The target was a DinB-like domain-containing protein from a Nitrospirota bacterium.

Target sequence: MEKFPGYKRLFRFDAGCKLKTLEFMRSSPSLDPDAINIFAHILSAENMWLSRLELGVKAPPPKLWQGRTLDQCADEMESVIGHWTRYLGGLSEEDYSKQVSFINLKGIQVDRPVYDLLTQVLNHSTYHRGQIATLVGKREVDAPPTDYIFFPPD

Starting minibinder sequence: MYRKLMKEIKIKTTNMLKSRKRYKELSKEDQEKVYKEYLEKFDEEKEKLDKKYLGPGAGLYSEAQMKQDLNDLYYKILLFIIDAMFAV

A model of the two together, with the target as the first chain:
Amino acid sequence: MEKFPGYKRLFRFDAGCKLKTLEFMRSSPSLDPDAINIFAHILSAENMWLSRLELGVKAPPPKLWQGRTLDQCADEMESVIGHWTRYLGGLSEEDYSKQVSFINLKGIQVDRPVYDLLTQVLNHSTYHRGQIATLVGKREVDAPPTDYIFFPPD
Amino acid sequence: MYRKLMKEIKIKTTNMLKSRKRYKELSKEDQEKVYKEYLEKFDEEKEKLDKKYLGPGAGLYSEAQMKQDLNDLYYKILLFIIDAMFAV
């Protein structure tokens, strides 16, 4: 039995939630630009963490609040999802506990296991999707459901 | 209703694939590989739902359940398309 069997499934859920959120934003007639900025921030953060996982201390400094259009977000979302799927598909069971070194936003080297970075990505994305849902839900009556319990089992 | 909705989903996902910037940037050989994999995945998922909604016992399922299953198929196919485009 795998010690970390849930991460690949949780990232598939997260990817589907991003697809649903983007589609909902595109269909909204009075979309708050803050929702787009927060969505772009989710993508920037996921790129930052993937870069840290792959490059360690050589990962470049991120730009976490760089604005984008919805079309740019759509293209970048597909790239983010594709690259994360490829990264996760290359992980063996023992990789989840291995230490990763990276330079944090204060310029300090930090060492954490892979599973902590994965958990951070998922929690951070869920947190910000909650912000988007509030902004969009106040202006829309039929926001798509993104509760994990409704995600079909494999 | 099921056959009509399934046909509409296939048209929508096919059009979505062909319109992707990433897909258009692939070589013709890689486009053919991705398109073939997409069709195979779509047919695999369609077969599961055909057994449920066109087979024995089809009348046991509500319209709401059918629409939910079709929506789940739609997003599963979209994620597969992304994976296939970035795997080549």
């Amino acid at each position: 039995m795998e010690k970390f069997p849930g991460y690949k499934r949780l990232f598939r859920f997260d990817a589907g939630c991003k697809l649903k959120t983007l589609e909902f934003m595109r269909s909204s007639p009075s979309l708050d630009p803050d929702a787009i900025n927060i969505f772009a921030h989710i993508l920037s953060a996921e790129n930052m963490w993937l870069s840290r996982l792959e490059l360690g201390v050589k990962a470049p400094p991120p730009k976490l609040w760089q604005g984008r259009t919805l079309d740019q977000c759509a293209d970048e979302m597909e790239s983010v999802i594709g690259h994360w799927t490829r990264y996760l598909g290359g992980l063996s069971e023992e990789d989840y506990s291995k230490q990763v070194s990276f330079i944090n936003l204060k310029g300090i080297q930090v060492d954490r296991p892979v599973y902590d970075l994965l958990t951070q990505v998922l929690n951070h994305s869920t947190y910000h999707r909650g912000q988007i849902a509030t902004l969009v839900g106040k202006r829309e009556v039929d926001a798509p459901p993104t509760d994990y319990i409704f995600f079909p089992p494999d | 209703m099921y056959r009509k909705l399934m046909k509409e989903i296939k048209i929508k996902t096919t059009n979505m694939l062909k319109s992707r910037k990433r897909y258009k940037e692939l070589s013709k050989e890689d486009q053919e590989k991705v398109y073939k994999e997409y069709l195979e995945k779509f047919d695999e998922e369609k077969e599961k739902l055909d057994k449920k909604y066109l087979g024995p016992g089809a009348g046991l399922y509500s319209e709401a359940q059918m629409k939910q299953d079709l929506n789940d198929l739609y997003y599963k196919i979209l994620l597969f398309i992304i994976d296939a485009m970035f795997a080549v």

All structures described here, and all gains, losses and ties in binding, were computed estimates rather than measurements.

## Mutant 1

The binder received Lys12Asn and Tyr74Arg. Lys12, in helix 1, had grazed target Glu23, while Tyr74, in helix 4, had packed against that glutamate and hydrogen-bonded to it. The predicted interface was about as stable as before, and the starting design remained the baseline.

Asn12 made no lasting contact, and Arg74 formed a salt bridge with target Glu23, perhaps trading one polar interaction for another of similar worth.

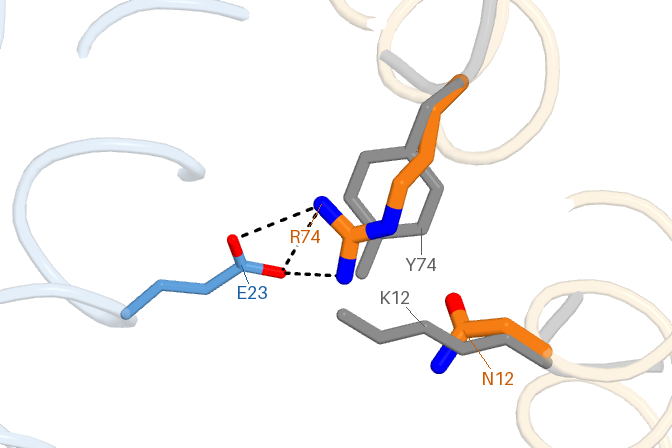
Tyr74Arg and Lys12Asn near target Glu23, with old side chains gray, new ones orange and target residues blue. These views use one predicted model apiece and draw its polar contacts as dashes; the text follows the consensus of the predictions, so the two can differ.

## Mutant 2

Asn71Ser changed a residue with no steady partner, and Phe86Tyr changed a ring lying against target Glu78, Ser79 and Gly82. The computed outcome was no real change in binding, and neither edit was kept.

Ser71 found no partner either. Tyr86 covered the same patch as phenylalanine, its hydroxyl apparently adding little.

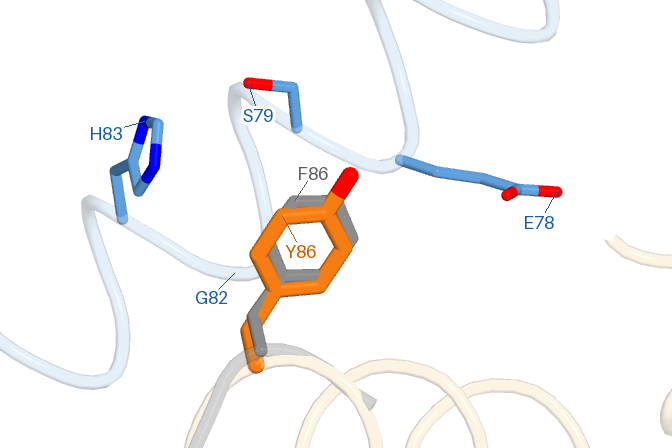
Phe86Tyr beside target Glu78, Ser79, Gly82 and His83.

## Mutant 3

Arg20Ser replaced a loop residue salt-bridged to target Glu78, while Phe86Trp enlarged the ring on target Glu78, Ser79 and Gly82. Predicted association was favored over the baseline, and both edits were carried forward.

Ser20 held target Glu78 through a hydrogen bond. Trp86 extended its packing to target His83 and made hydrogen bonds to the backbone of target Glu78 and, through its own backbone, to target Arg86. Binder Lys21 and Leu78 also settled against target Asp75 and Leu19, respectively. The broad indole may have suited the open surface at a glycine, though neither edit was tested alone.

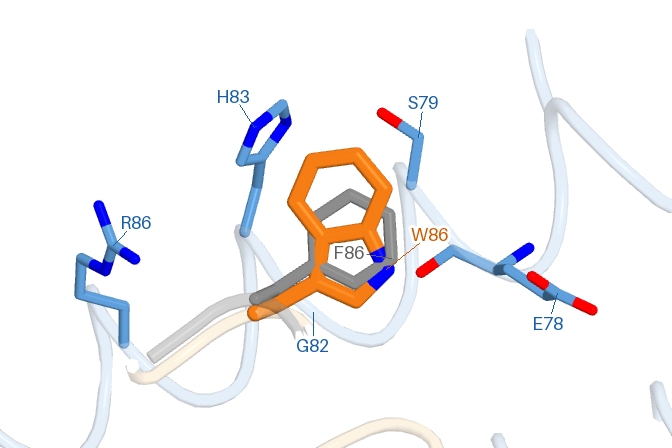
Phe86Trp with target Glu78, Ser79, Gly82, His83 and Arg86.

## Mutant 4

Met16Phe came with Leu79Tyr. Met16 had only brushed target Glu78, whereas Leu79 had sat among target Arg12, Ala15, Gly16, Leu19 and Ile81. The modelled interface was more stable, and this mutant became the baseline.

Phe16 packed against target Leu19 and Glu78. Tyr79 retained target Arg12, Ala15 and Ile81 and hydrogen-bonded to target Thr85. Binder Asp83 lost its own hydrogen bond to that threonine and its salt bridge to target Arg12. Together, the added packing and new hydrogen bond probably outweighed those losses.

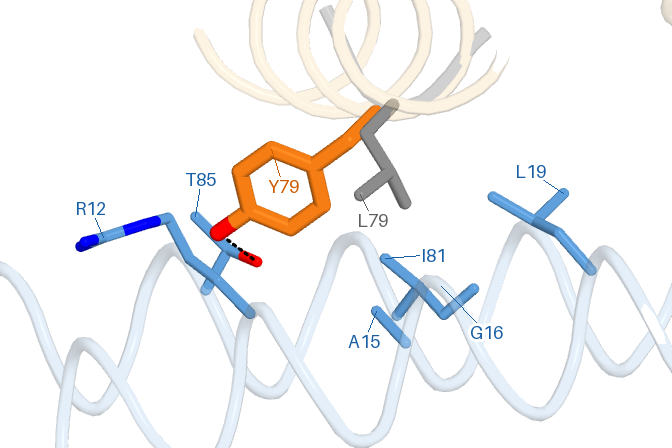
Leu79Tyr among target Arg12, Ala15, Gly16, Leu19, Ile81 and Thr85.

## Mutant 5

Ile82Arg and Asp83Gln altered neighbors in helix 4. Ile82 had rested on target Glu78 and Ile81, and Asp83 on target Thr85. The predicted outcome was a large loss of binding, so the baseline stood.

The binder could not be placed reliably. One possible cause was the cost of burying a long, charged arginine against the nonpolar target Ile81.

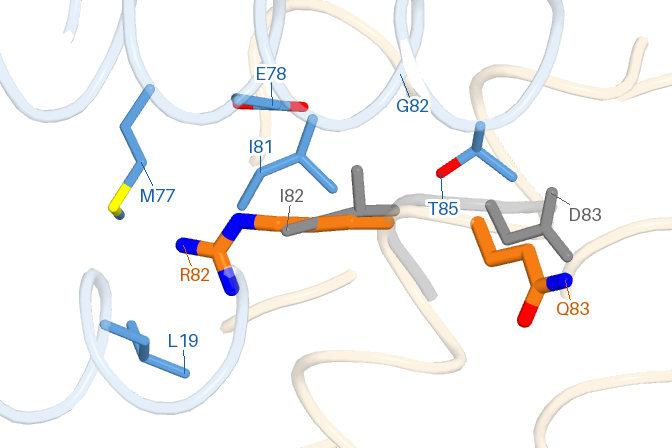
Ile82Arg and Asp83Gln near target Glu78, Ile81, Gly82 and Thr85.

## Mutant 6

Tyr75Met replaced a residue that lay across target Leu19, Lys20 and Glu23 and hydrogen-bonded to the last. Ile82Val shortened the side chain on target Glu78 and Ile81. Computed association was strongly disfavored relative to the baseline, and the edits were dropped.

No dependable arrangement of the complex emerged. Removing a ring and its hydroxyl while trimming a second side chain may have left helix 4 too loosely packed against the target.

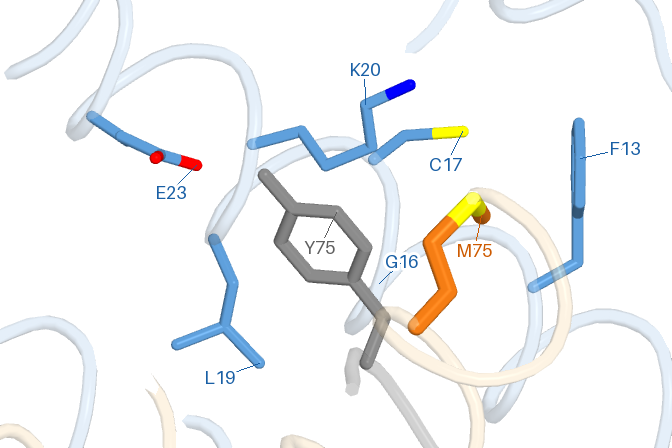
Tyr75Met near target Gly16, Leu19, Lys20 and Glu23.

## Mutant 7

Asn71Ser was paired with Tyr75Gln. In this baseline Asn71 had skimmed target Lys20, while Tyr75 had spanned target Leu19, Lys20 and Glu23. The interface was predicted to be less stable, and the baseline was retained.

Ser71 had no steady contact, and Gln75 touched only target Lys20. Since Asn71Ser had appeared in a neutral pair earlier, losing the tyrosine's packing and hydrogen bond seemed the likelier cause.

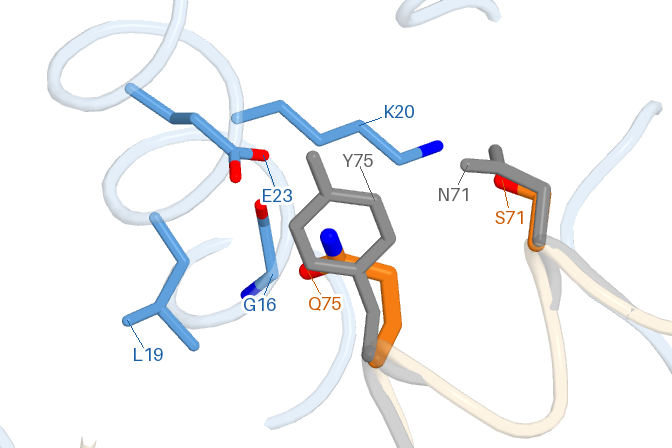
Tyr75Gln and Asn71Ser with target Gly16, Leu19, Lys20 and Glu23.

## Mutant 8

Asp72Val changed the residue against target Pro152, and Trp86Pro the one covering target Glu78, Ser79, Gly82 and His83. The modelled outcome was a large loss of binding, and neither edit was adopted.

The new contacts were too uncertain to describe. Proline offers far less surface than tryptophan and lacks the amide hydrogen used in helical bonding, so both packing and the end of helix 4 may have suffered.

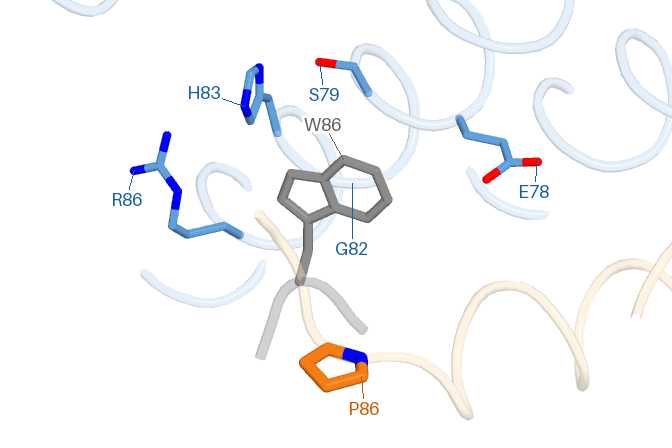
Trp86Pro beside target Glu78, Ser79, Gly82, His83 and Arg86.

## Mutant 9

Ser20Gly and Lys76Ile were made together. Ser20 had hydrogen-bonded to target Glu78, and Lys76 had made no regular contact. Predicted association was disfavored relative to the baseline, which stayed in place.

Gly20 scarcely reached target Glu78, binder Phe16 lost its packing there, and Ile76 remained unengaged. A glycine, flexible and without a hydroxyl, may have loosened the loop and the adjoining helix.

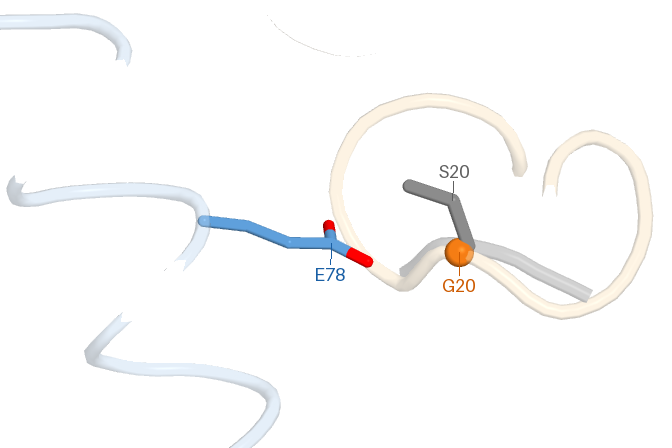
Ser20Gly next to target Glu78.

## Mutant 10

Phe16Ile replaced the ring on target Leu19 and Glu78, while Ala87Leu enlarged a residue just touching target Arg86. The computed interface was far less stable, and both edits were discarded.

Leu87 packed against target Thr85 and Arg86, but Ile16 made no persistent contact. The shorter, branched isoleucine probably lacked the ring's reach, and the added packing at position 87 did not rescue the pair.

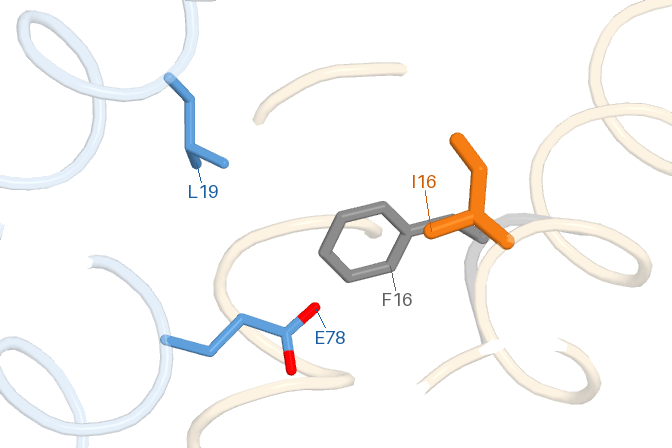
Phe16Ile with target Leu19 and Glu78.

## Mutant 11

Leu78Gln and Asp83Pro changed residues that had leaned on target Leu19 and Thr85, respectively. The predicted outcome was a severe loss of binding, leaving the baseline unchanged.

The binder's position was uncertain. Proline could have distorted helix 4, and polar glutamine was probably a poor partner for the target's leucine.

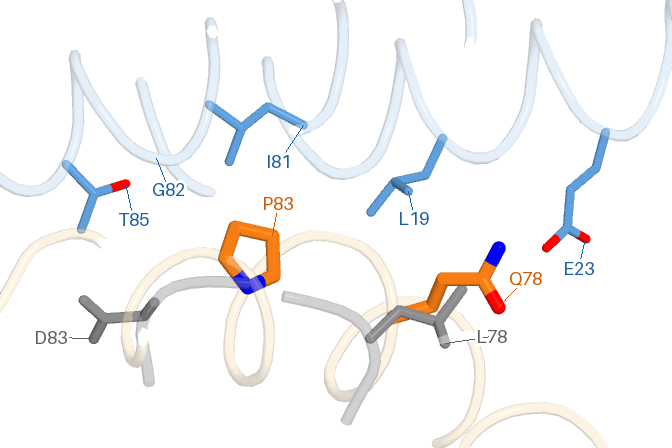
Leu78Gln and Asp83Pro, laid onto the baseline pose, near target Leu19, Ile81 and Thr85.

## Mutant 12

Tyr75Met was combined with Asp83Leu. Tyr75 had engaged target Leu19, Lys20 and Glu23, and Asp83 had touched target Thr85. Modelled association was heavily disfavored relative to the baseline, and the pair was set aside.

Leu83 still met target Thr85, but Met75 kept only target Lys20. Like glutamine, methionine seemed unable to replace the tyrosine's breadth and hydrogen bond, although Leu83 may have carried its own cost.

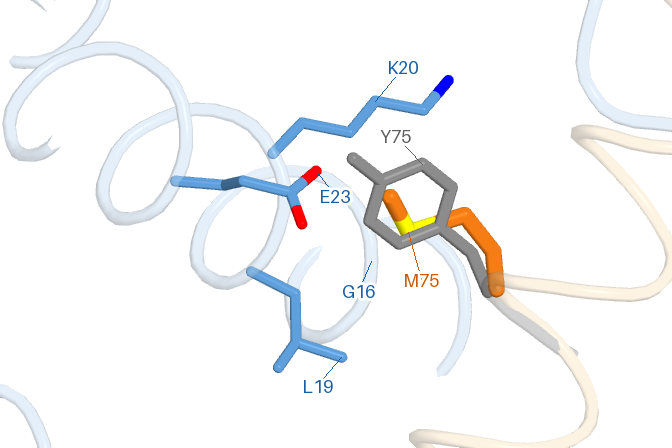
Tyr75Met beside target Gly16, Leu19, Lys20 and Glu23.

## Mutant 13

Lys21Tyr, in helix 2, altered the residue on target Asp75, and Asp72Leu the one on target Pro152. The predicted interface was much less stable, so neither edit was kept.

Both new side chains had the same partners as before, so the contacts did not explain the result. Removing a positive charge beside the target's aspartate was one possible contributor.

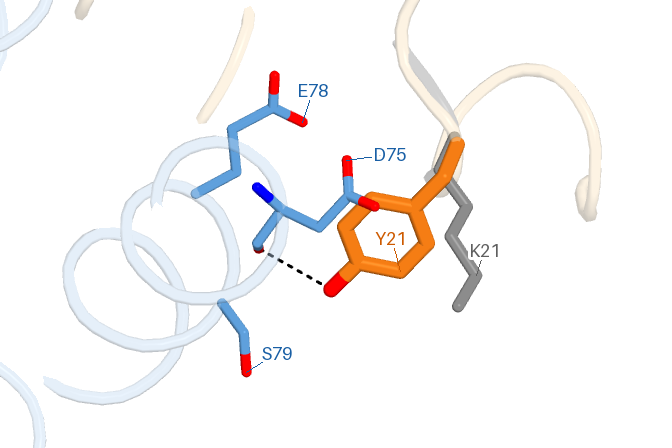
Lys21Tyr near target Asp75, Glu78 and Ser79.

## Mutant 14

Phe16Met accompanied Tyr79Ala. Phe16 had touched target Leu19 and Glu78, while Tyr79 had packed against target Arg12, Ala15 and Ile81 and hydrogen-bonded to target Thr85. The computed outcome was a large loss of binding, and the baseline held.

No trustworthy placement was found. Alanine probably left empty the space that leucine or tyrosine had filled, and methionine at position 16 had offered little contact in the starting design.

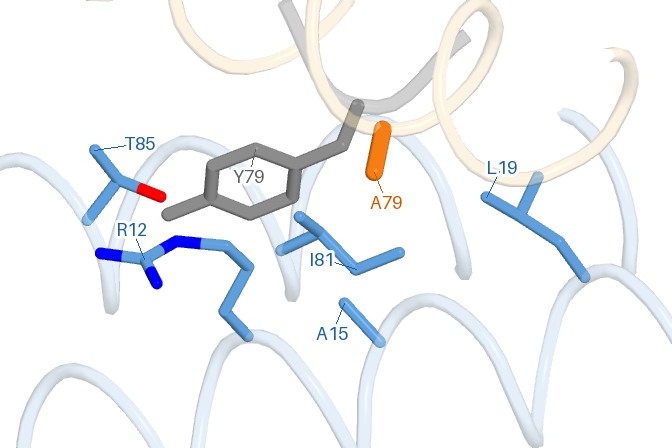
Tyr79Ala among target Arg12, Ala15, Leu19, Ile81 and Thr85.

## Mutant 15

Ile82Leu reshaped the side chain on target Glu78 and Ile81, and Trp86Lys replaced the indole over target Glu78, Ser79, Gly82 and His83. Predicted association was strongly disfavored relative to the baseline, and the edits went no further.

The model settled on no reliable complex. A slender lysine presumably could not cover a patch that had accepted three different aromatic rings, and leucine's different branching may also have mattered.

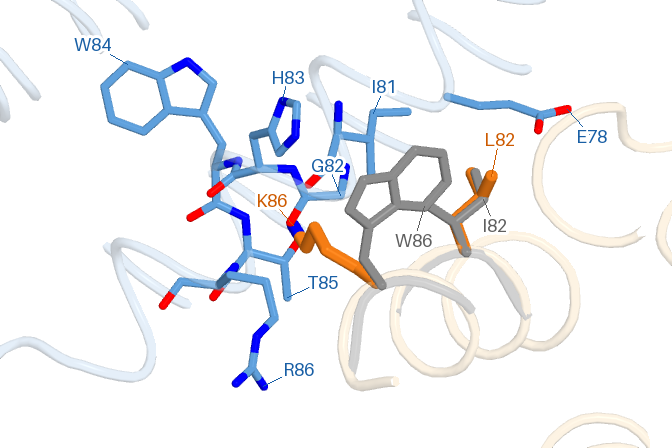
Trp86Lys and Ile82Leu, laid onto the baseline pose, near target Glu78, Ile81, Gly82 and His83.

## Mutant 16

Tyr75Glu and Tyr79Trp exchanged two tyrosines. The first had contacted target Leu19, Lys20 and Glu23, and the second target Arg12, Ala15, Ile81 and Thr85. The modelled interface was far less stable, and the edits were rejected.

Glu75 touched only target Lys20, forming a salt bridge, and Trp79 only target Arg12. Binder Lys12 gained a salt bridge to target Glu23, but Phe16 left target Leu19 and Trp86 left target Glu78. The new charge pairs apparently could not repay so much lost packing.

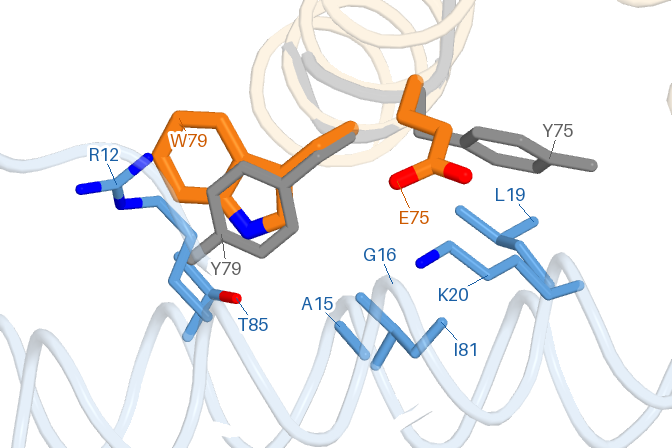
Tyr79Trp and Tyr75Glu near target Arg12, Ala15, Leu19, Lys20, Ile81 and Thr85.

## The resulting design

The best design overall was mutant 4, which carried Met16Phe, Arg20Ser, Leu79Tyr and Phe86Trp. It was predicted to bind far better than the starting design, with a confidently modelled interface.

Final sequence: MYRKLMKEIKIKTTNFLKSSKRYKELSKEDQEKVYKEYLEKFDEEKEKLDKKYLGPGAGLYSEAQMKQDLNDLYYKILYFIIDAMWAV

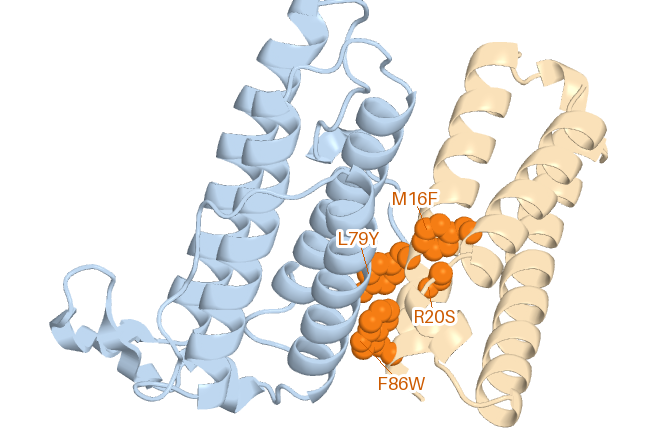
The final complex, with the target pale blue, the binder pale orange and side chains that differ from the start as orange spheres.

## What the predictions favored

The predictions favored a binder helix laying broad side chains across the target's helices. Tyrosine suited binder position 75, covering target Leu19 and Lys20 while hydrogen-bonding to Glu23. It also suited position 79, covering target Arg12, Ala15 and Ile81 while hydrogen-bonding to Thr85. Position 86 called for an aromatic ring over target Gly82, with tryptophan in the best design. Binder Leu78 and Ile82 supplied nonpolar packing between these rings, while Phe16 and a hydrogen-bonding Ser20 closed around target Glu78. Position 74 accepted tyrosine or arginine opposite target Glu23.

Because edits came in pairs, individual preferences remained inferences. The predictions argued against nonaromatic replacements for the rings at binder positions 16, 75 and 86, alanine or tryptophan at 79, glycine at 20 and proline in helix 4. They also discouraged altering Ile82, or exchanging Lys21 and Asp72 together for bulky uncharged residues. Overall, they favored close packing supported by hydrogen bonds over salt bridges gained at its expense.